The target was the bacterial flagellar protein FlbD.

Target sequence: MIELTRLNGKKFFLNVDLIETIEPTPDTVIKLTNEKTYIVKESPLEIVDKIVAYKRRIVRGCEVNG

Starting binder sequence: SLSRKERIRRVYEAMLRDNADMIERLIRENGLENLSPEEAGSVLAKIFFANGDEYIEFIFPDGVVEVSEEEFIEVLAAVYEAIKNR

Modelled complex:
Amino acid sequence: MIELTRLNGKKFFLNVDLIETIEPTPDTVIKLTNEKTYIVKESPLEIVDKIVAYKRRIVRGCEVNG
Amino acid sequence: SLSRKERIRRVYEAMLRDNADMIERLIRENGLENLSPEEAGSVLAKIFFANGDEYIEFIFPDGVVEVSEEEFIEVLAAVYEAIKNR
Repeated sequence: MIELTRLNGKKFFLNVDLIETIEPTPDTVIKLTNEKTYIVKESPLEIVDKIVAYKRRIVRGCEVNG
Repeated sequence: SLSRKERIRRVYEAMLRDNADMIERLIRENGLENLSPEEAGSVLAKIFFANGDEYIEFIFPDGVVEVSEEEFIEVLAAVYEAIKNR
């Protein structure tokens, strides 16, 4: 999961696999595969960095025997 | 709907897997190393709930789990205890 922040400062945690699109409007809009949308304080670049860091942890977990 | 125990367990497993480094960092940044896991969890949960929200949402593929401050204290304490025992 990654931590994100709504415009009102409320934090939430999101499963990365649910993210369908990240749109750079005046505020960042995340659209989920279930059609829900979230407006967040993080920039699209910050969100991509969090996604990359998450995927690196998954790959490392798979490399224990390889 | 999930029971309280199932919600806490599910969030605990997710945070231990994905967010352990963040929890360790927050413990160090706030000087909480000498507190019990429950005490440290209580302090961290207050930081997350400082804006007065009643719950934090954890968005899973199969639904949203809403975690109260009290429930989050339990999660954070369990995560920190697990980290200390590794």

All structures and effects on binding described here were computed, and none was measured in an experiment.

## Candidate 1: R9L and I59E

Together, R9L and I59E were predicted to impair binding relative to the starting design. Binder R9, in the first helix, had no lasting target contact, while I59, on the binder's strand, lay against target F12, L14 and Y38. Putting a charge in that hydrophobic patch was the likelier problem, but the candidate could not be placed reliably on the target.

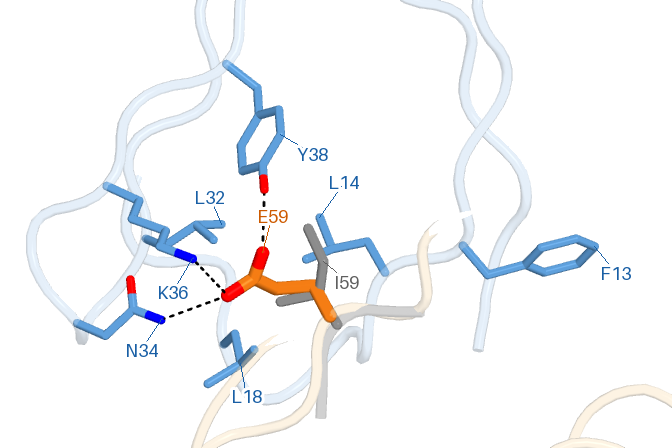
I59E, with the old side chain in gray, the new one in orange, and target residues including L14, K36 and Y38 in blue. These views use one predicted model apiece and draw its polar contacts as dashes; a bond that most other predictions lack is treated as absent in the text.

## Candidate 2: R10I and N19F

R10I with N19F, both in the first helix, came out ahead in the prediction and became the running best. Binder N19 had touched only target F13, whereas F19 also reached M1 and I2, although binder A14 and M22 lost contacts. The ring probably covered this nonpolar surface better. Position 10 made no steady contact either way, but its contribution was not separated out.

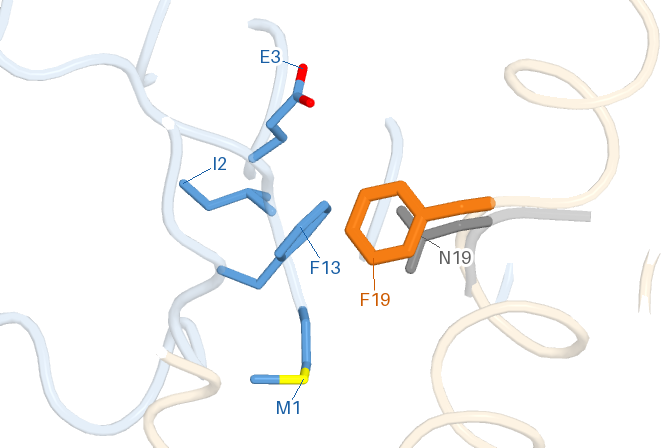
N19F beside target M1, I2, E3 and F13.

## Candidate 3: I59E

On its own, I59E was predicted to be deleterious. The glutamate kept the backbone hydrogen bonds to target F13 and N15, and added a salt bridge to K36 and a hydrogen bond to Y38, but lost contact with F12. The new polar interactions apparently did not repay the lost packing and the cost of stripping water from a carboxylate.

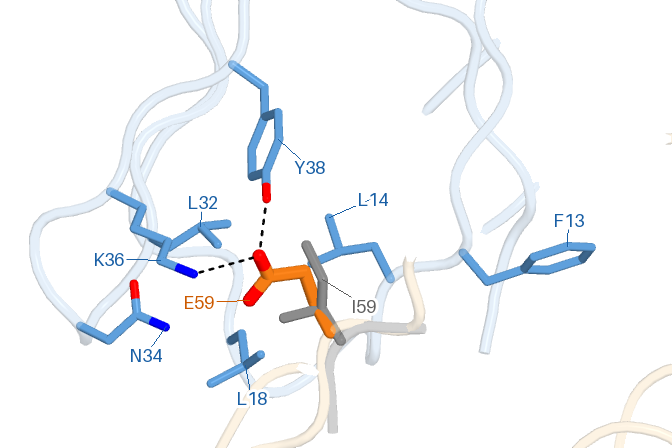
I59E among target F13, L14, K36 and Y38.

## Candidate 4: F58Q

F58Q was predicted to destabilize the complex severely. From the binder's strand, F58 had rested against target M1 and F13. No dependable binding mode emerged with glutamine, which suggested that a polar amide could not replace the ring on this surface.

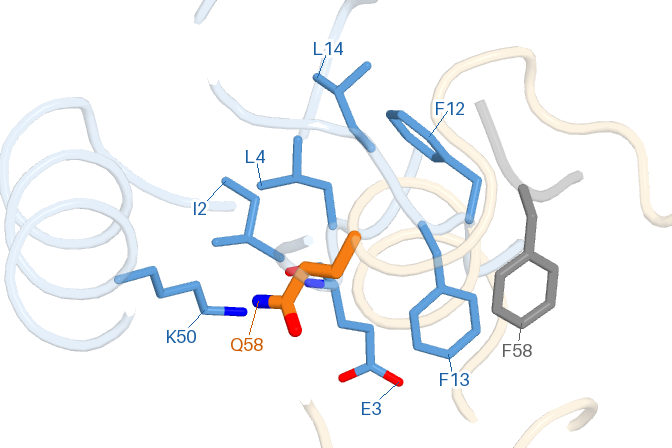
F58Q, superimposed on the earlier design's pose, near target I2, F12, F13 and L14.

## Candidate 5: F19N and A78G

The candidate carrying F19N and A78G was predicted to bind worse. Position 19 traded its packing against target M1, I2 and F13 for a hydrogen bond to the M1 backbone, while binder R17 and D21 gained polar contacts with target R57. This fitted a preference for phenylalanine, though glycine at 78, outside the interface, may also have weakened the third helix.

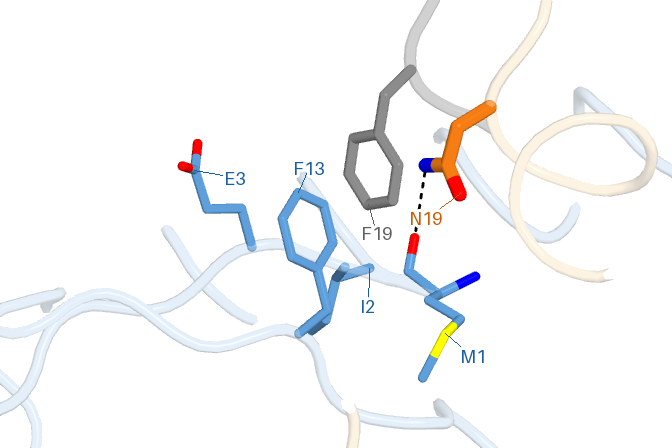
F19N next to target M1, I2, E3 and F13.

## Candidate 6: D18L

D18L came out far behind in the prediction. In the binder's first helix, D18 had hydrogen-bonded to the backbone of target M1 and leaned on Y54. Leucine touched both and kept the backbone hydrogen bond to target R57, but lost the bond to M1, for which packing seemed a poor replacement.

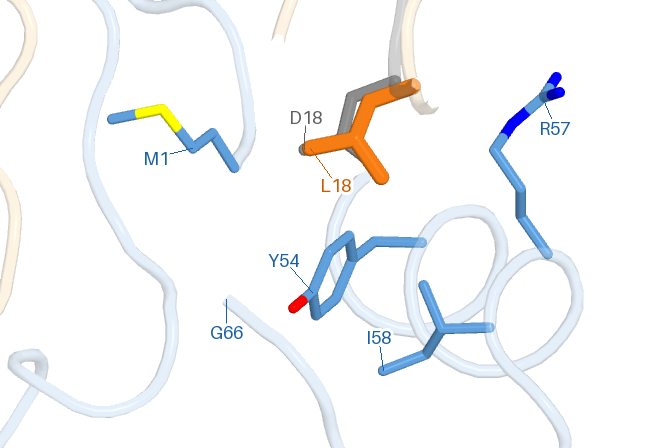
D18L with target M1, Y54, R57 and I58.

## Candidate 7: D18W

D18W was predicted to impair binding greatly. Tryptophan spread across target M1, Y54 and I58, but the hydrogen bonds to M1 and R57 both disappeared. Again, the site appeared to need a specific polar partner more than hydrophobic bulk.

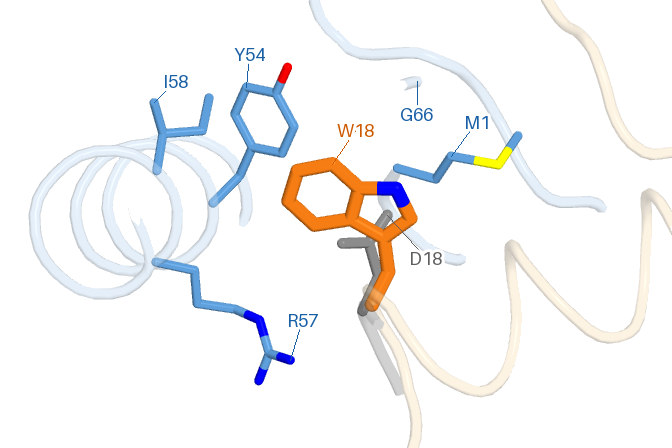
D18W near target M1, Y54, R57 and I58.

## Candidate 8: D53G

The loop substitution D53G was predicted to be beneficial and joined the running best. Binder D53 had sat against target K10, which glycine only grazed. The contacts did not explain the gain; glycine may have allowed a more relaxed loop conformation.

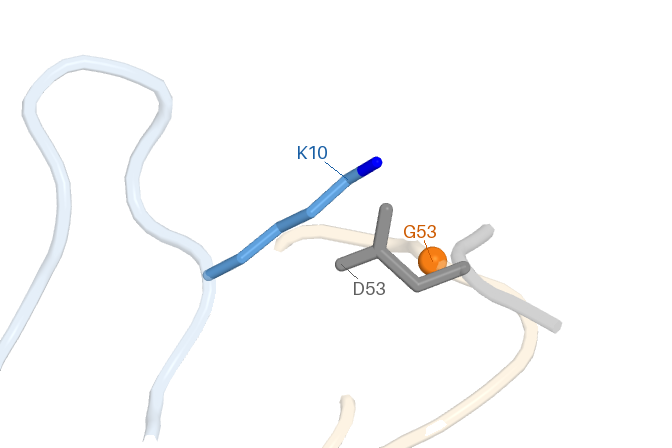
D53G beside target K10.

## Candidate 9: D18N and F48Y

Combining D18N with F48Y was predicted to be strongly deleterious, and the binder's placement became uncertain. Asparagine removed the charge from D18, which had contacted target M1, Y54 and R57. Tyrosine added a hydroxyl where F48, in the binder's second helix, had met target F13. Either could have been responsible, although the earlier losses at position 18 made D18N a suspect.

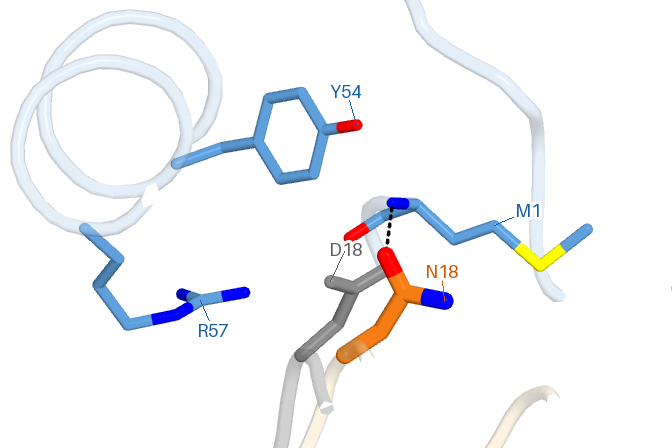
D18N with target M1, Y54 and R57.

## Candidate 10: I56L and I59E

Two strand substitutions, I56L and I59E, gave a candidate predicted to bind much worse. Binder L56 retained target F13 and also reached K11. E59 again formed a salt bridge with target K36 while losing F12. The drop exceeded that for I59E alone, so I56L may have added harm, though the running best had changed in between.

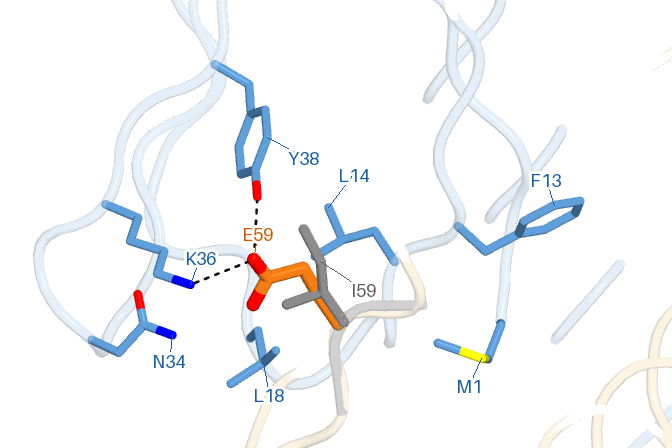
I59E near target F13, L14, K36 and Y38.

## Candidate 11: N51D

N51D was predicted to destabilize the complex. From a binder loop, N51 had nestled against target G9 and hydrogen-bonded to its backbone. Aspartate merely brushed target N8, plausibly because a carboxylate cannot donate a hydrogen bond as an amide can. A new contact between binder F72 and target F13 did not compensate.

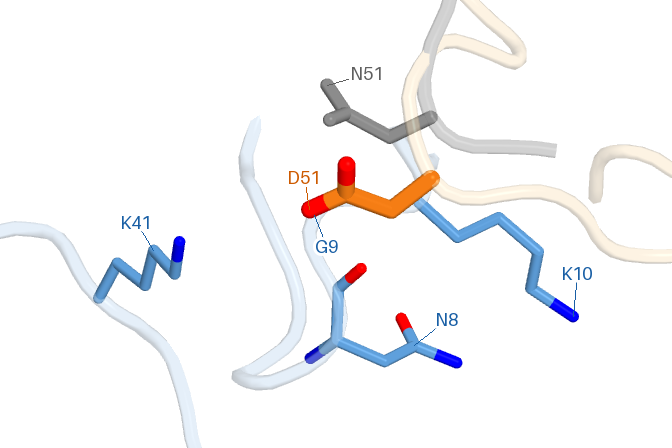
N51D alongside target N8, G9 and K10.

## Candidate 12: F60M and I73T

F60M and I73T were jointly predicted to improve binding, and both entered the running best. On the strand, M60 touched target M1 just as F60 had, while position 73 in the third helix had no persistent target contact before or after. Flexible methionine may have fitted better, but the contacts revealed neither the cause nor which substitution mattered.

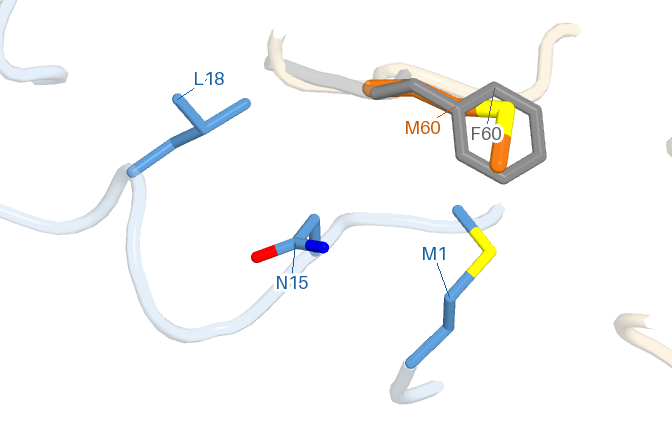
F60M with target M1, N15 and L18.

## Candidate 13: P61Y

With P61Y, the design came out behind in the prediction. Binder P61, in the loop after the strand, had fitted against target N15 and L18, and tyrosine kept only L18. Proline's compact shape or its restrained backbone probably suited this corner better.

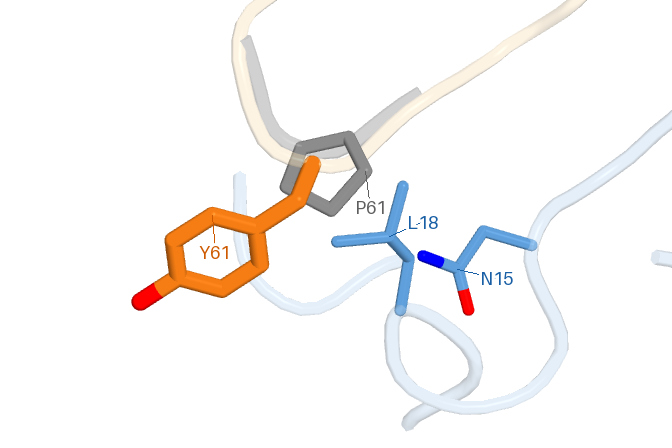
P61Y beside target N15 and L18.

## Candidate 14: M22Y

M22Y, in the first helix, was predicted to be roughly neutral and was not kept. Both side chains only skimmed target E3, suggesting a peripheral position. Binder F19 and F48 picked up contacts with E3, to no evident benefit.

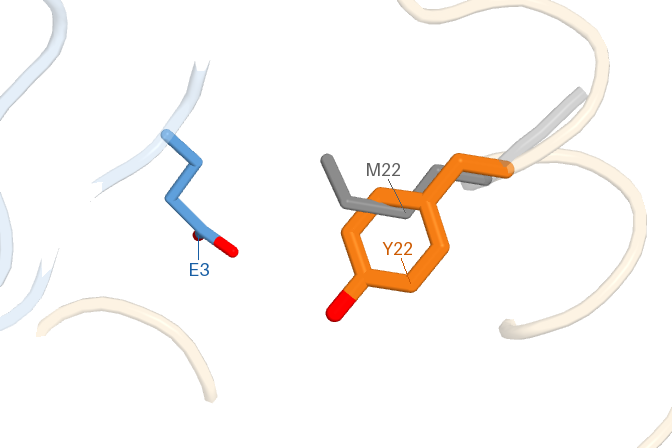
M22Y near target E3.

## Candidate 15: N51S and P61F

The pair N51S and P61F was predicted to impair binding. Serine preserved both the packing and the hydrogen bond with target G9, whereas F61 kept target L18 but lost N15. The resemblance to P61Y pointed toward position 61, without clearing N51S.

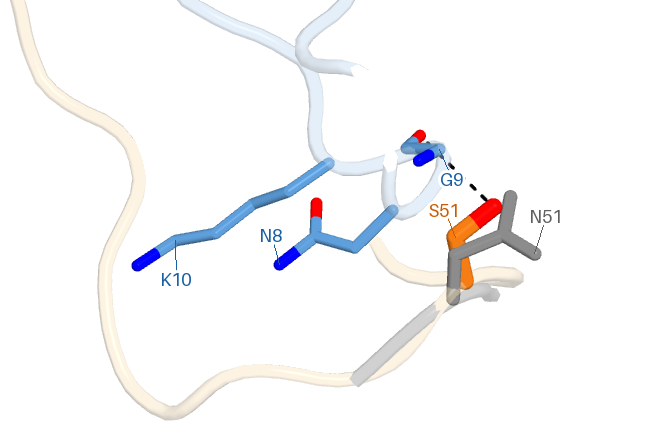
N51S next to target N8, G9 and K10.

## Candidate 16: G52W and P61W

G52W plus P61W was predicted to destabilize the complex greatly. Binder G52 had scarcely reached target K10; W52 covered N8, G9 and K10, but neighboring binder N51 lost its hold on G9. W61 exchanged target N15 for D17 while keeping L18. Bulk in either loop may have displaced better interactions.

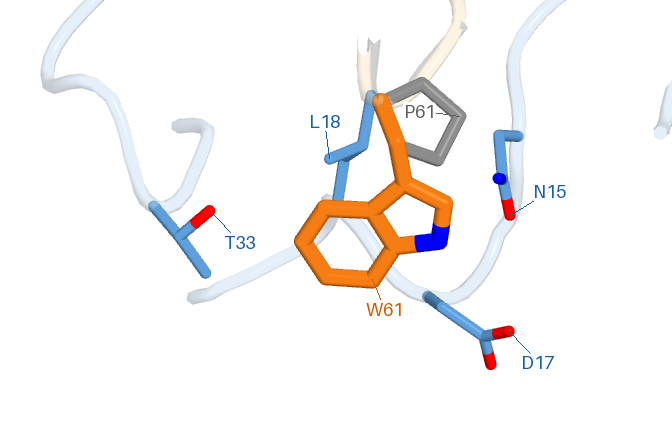
P61W among target N15, D17, L18 and T33.

## The best design and what FlbD favors

Candidate 12 was best overall, carrying R10I, N19F, D53G, F60M and I73T. Its interface was modelled with confidence, and it was predicted to bind far better than the starting design.

Final binder sequence: SLSRKERIRIVYEAMLRDFADMIERLIRENGLENLSPEEAGSVLAKIFFANGGEYIEFIMPDGVVEVSEEEFTEVLAAVYEAIKNR

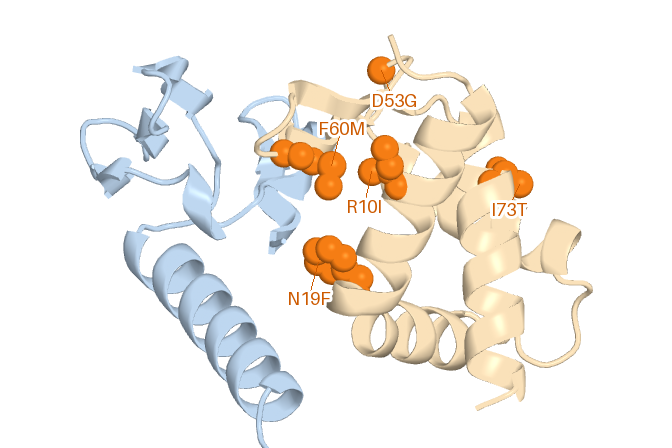
The final complex, with the target in pale blue, the binder in pale orange and the substituted side chains as orange spheres.

The predictions favored a binder strand pairing with the backbone of target F13 and N15 through E57 and I59, with E57 also forming a salt bridge to target R6. Around it, they favored hydrophobic side chains: binder M15, F19, F48, I56, F58 and M60 over the surface formed by target M1 and F13, and binder I59 against target F12, L14 and Y38.

Polar contacts mattered at particular sites. Binder D18 hydrogen-bonded to target M1 and, in the final model, formed a salt bridge with R57; every candidate replacing it fell far behind. In the loops, the predictions favored a hydrogen-bond donor such as N51 facing target G9, glycine at 53 and proline at 61. They argued against glutamine at 58, glutamate at 59, aspartate at 51, hydrophobic residues at 18 and aromatic ones at 61, even where these brought new contacts.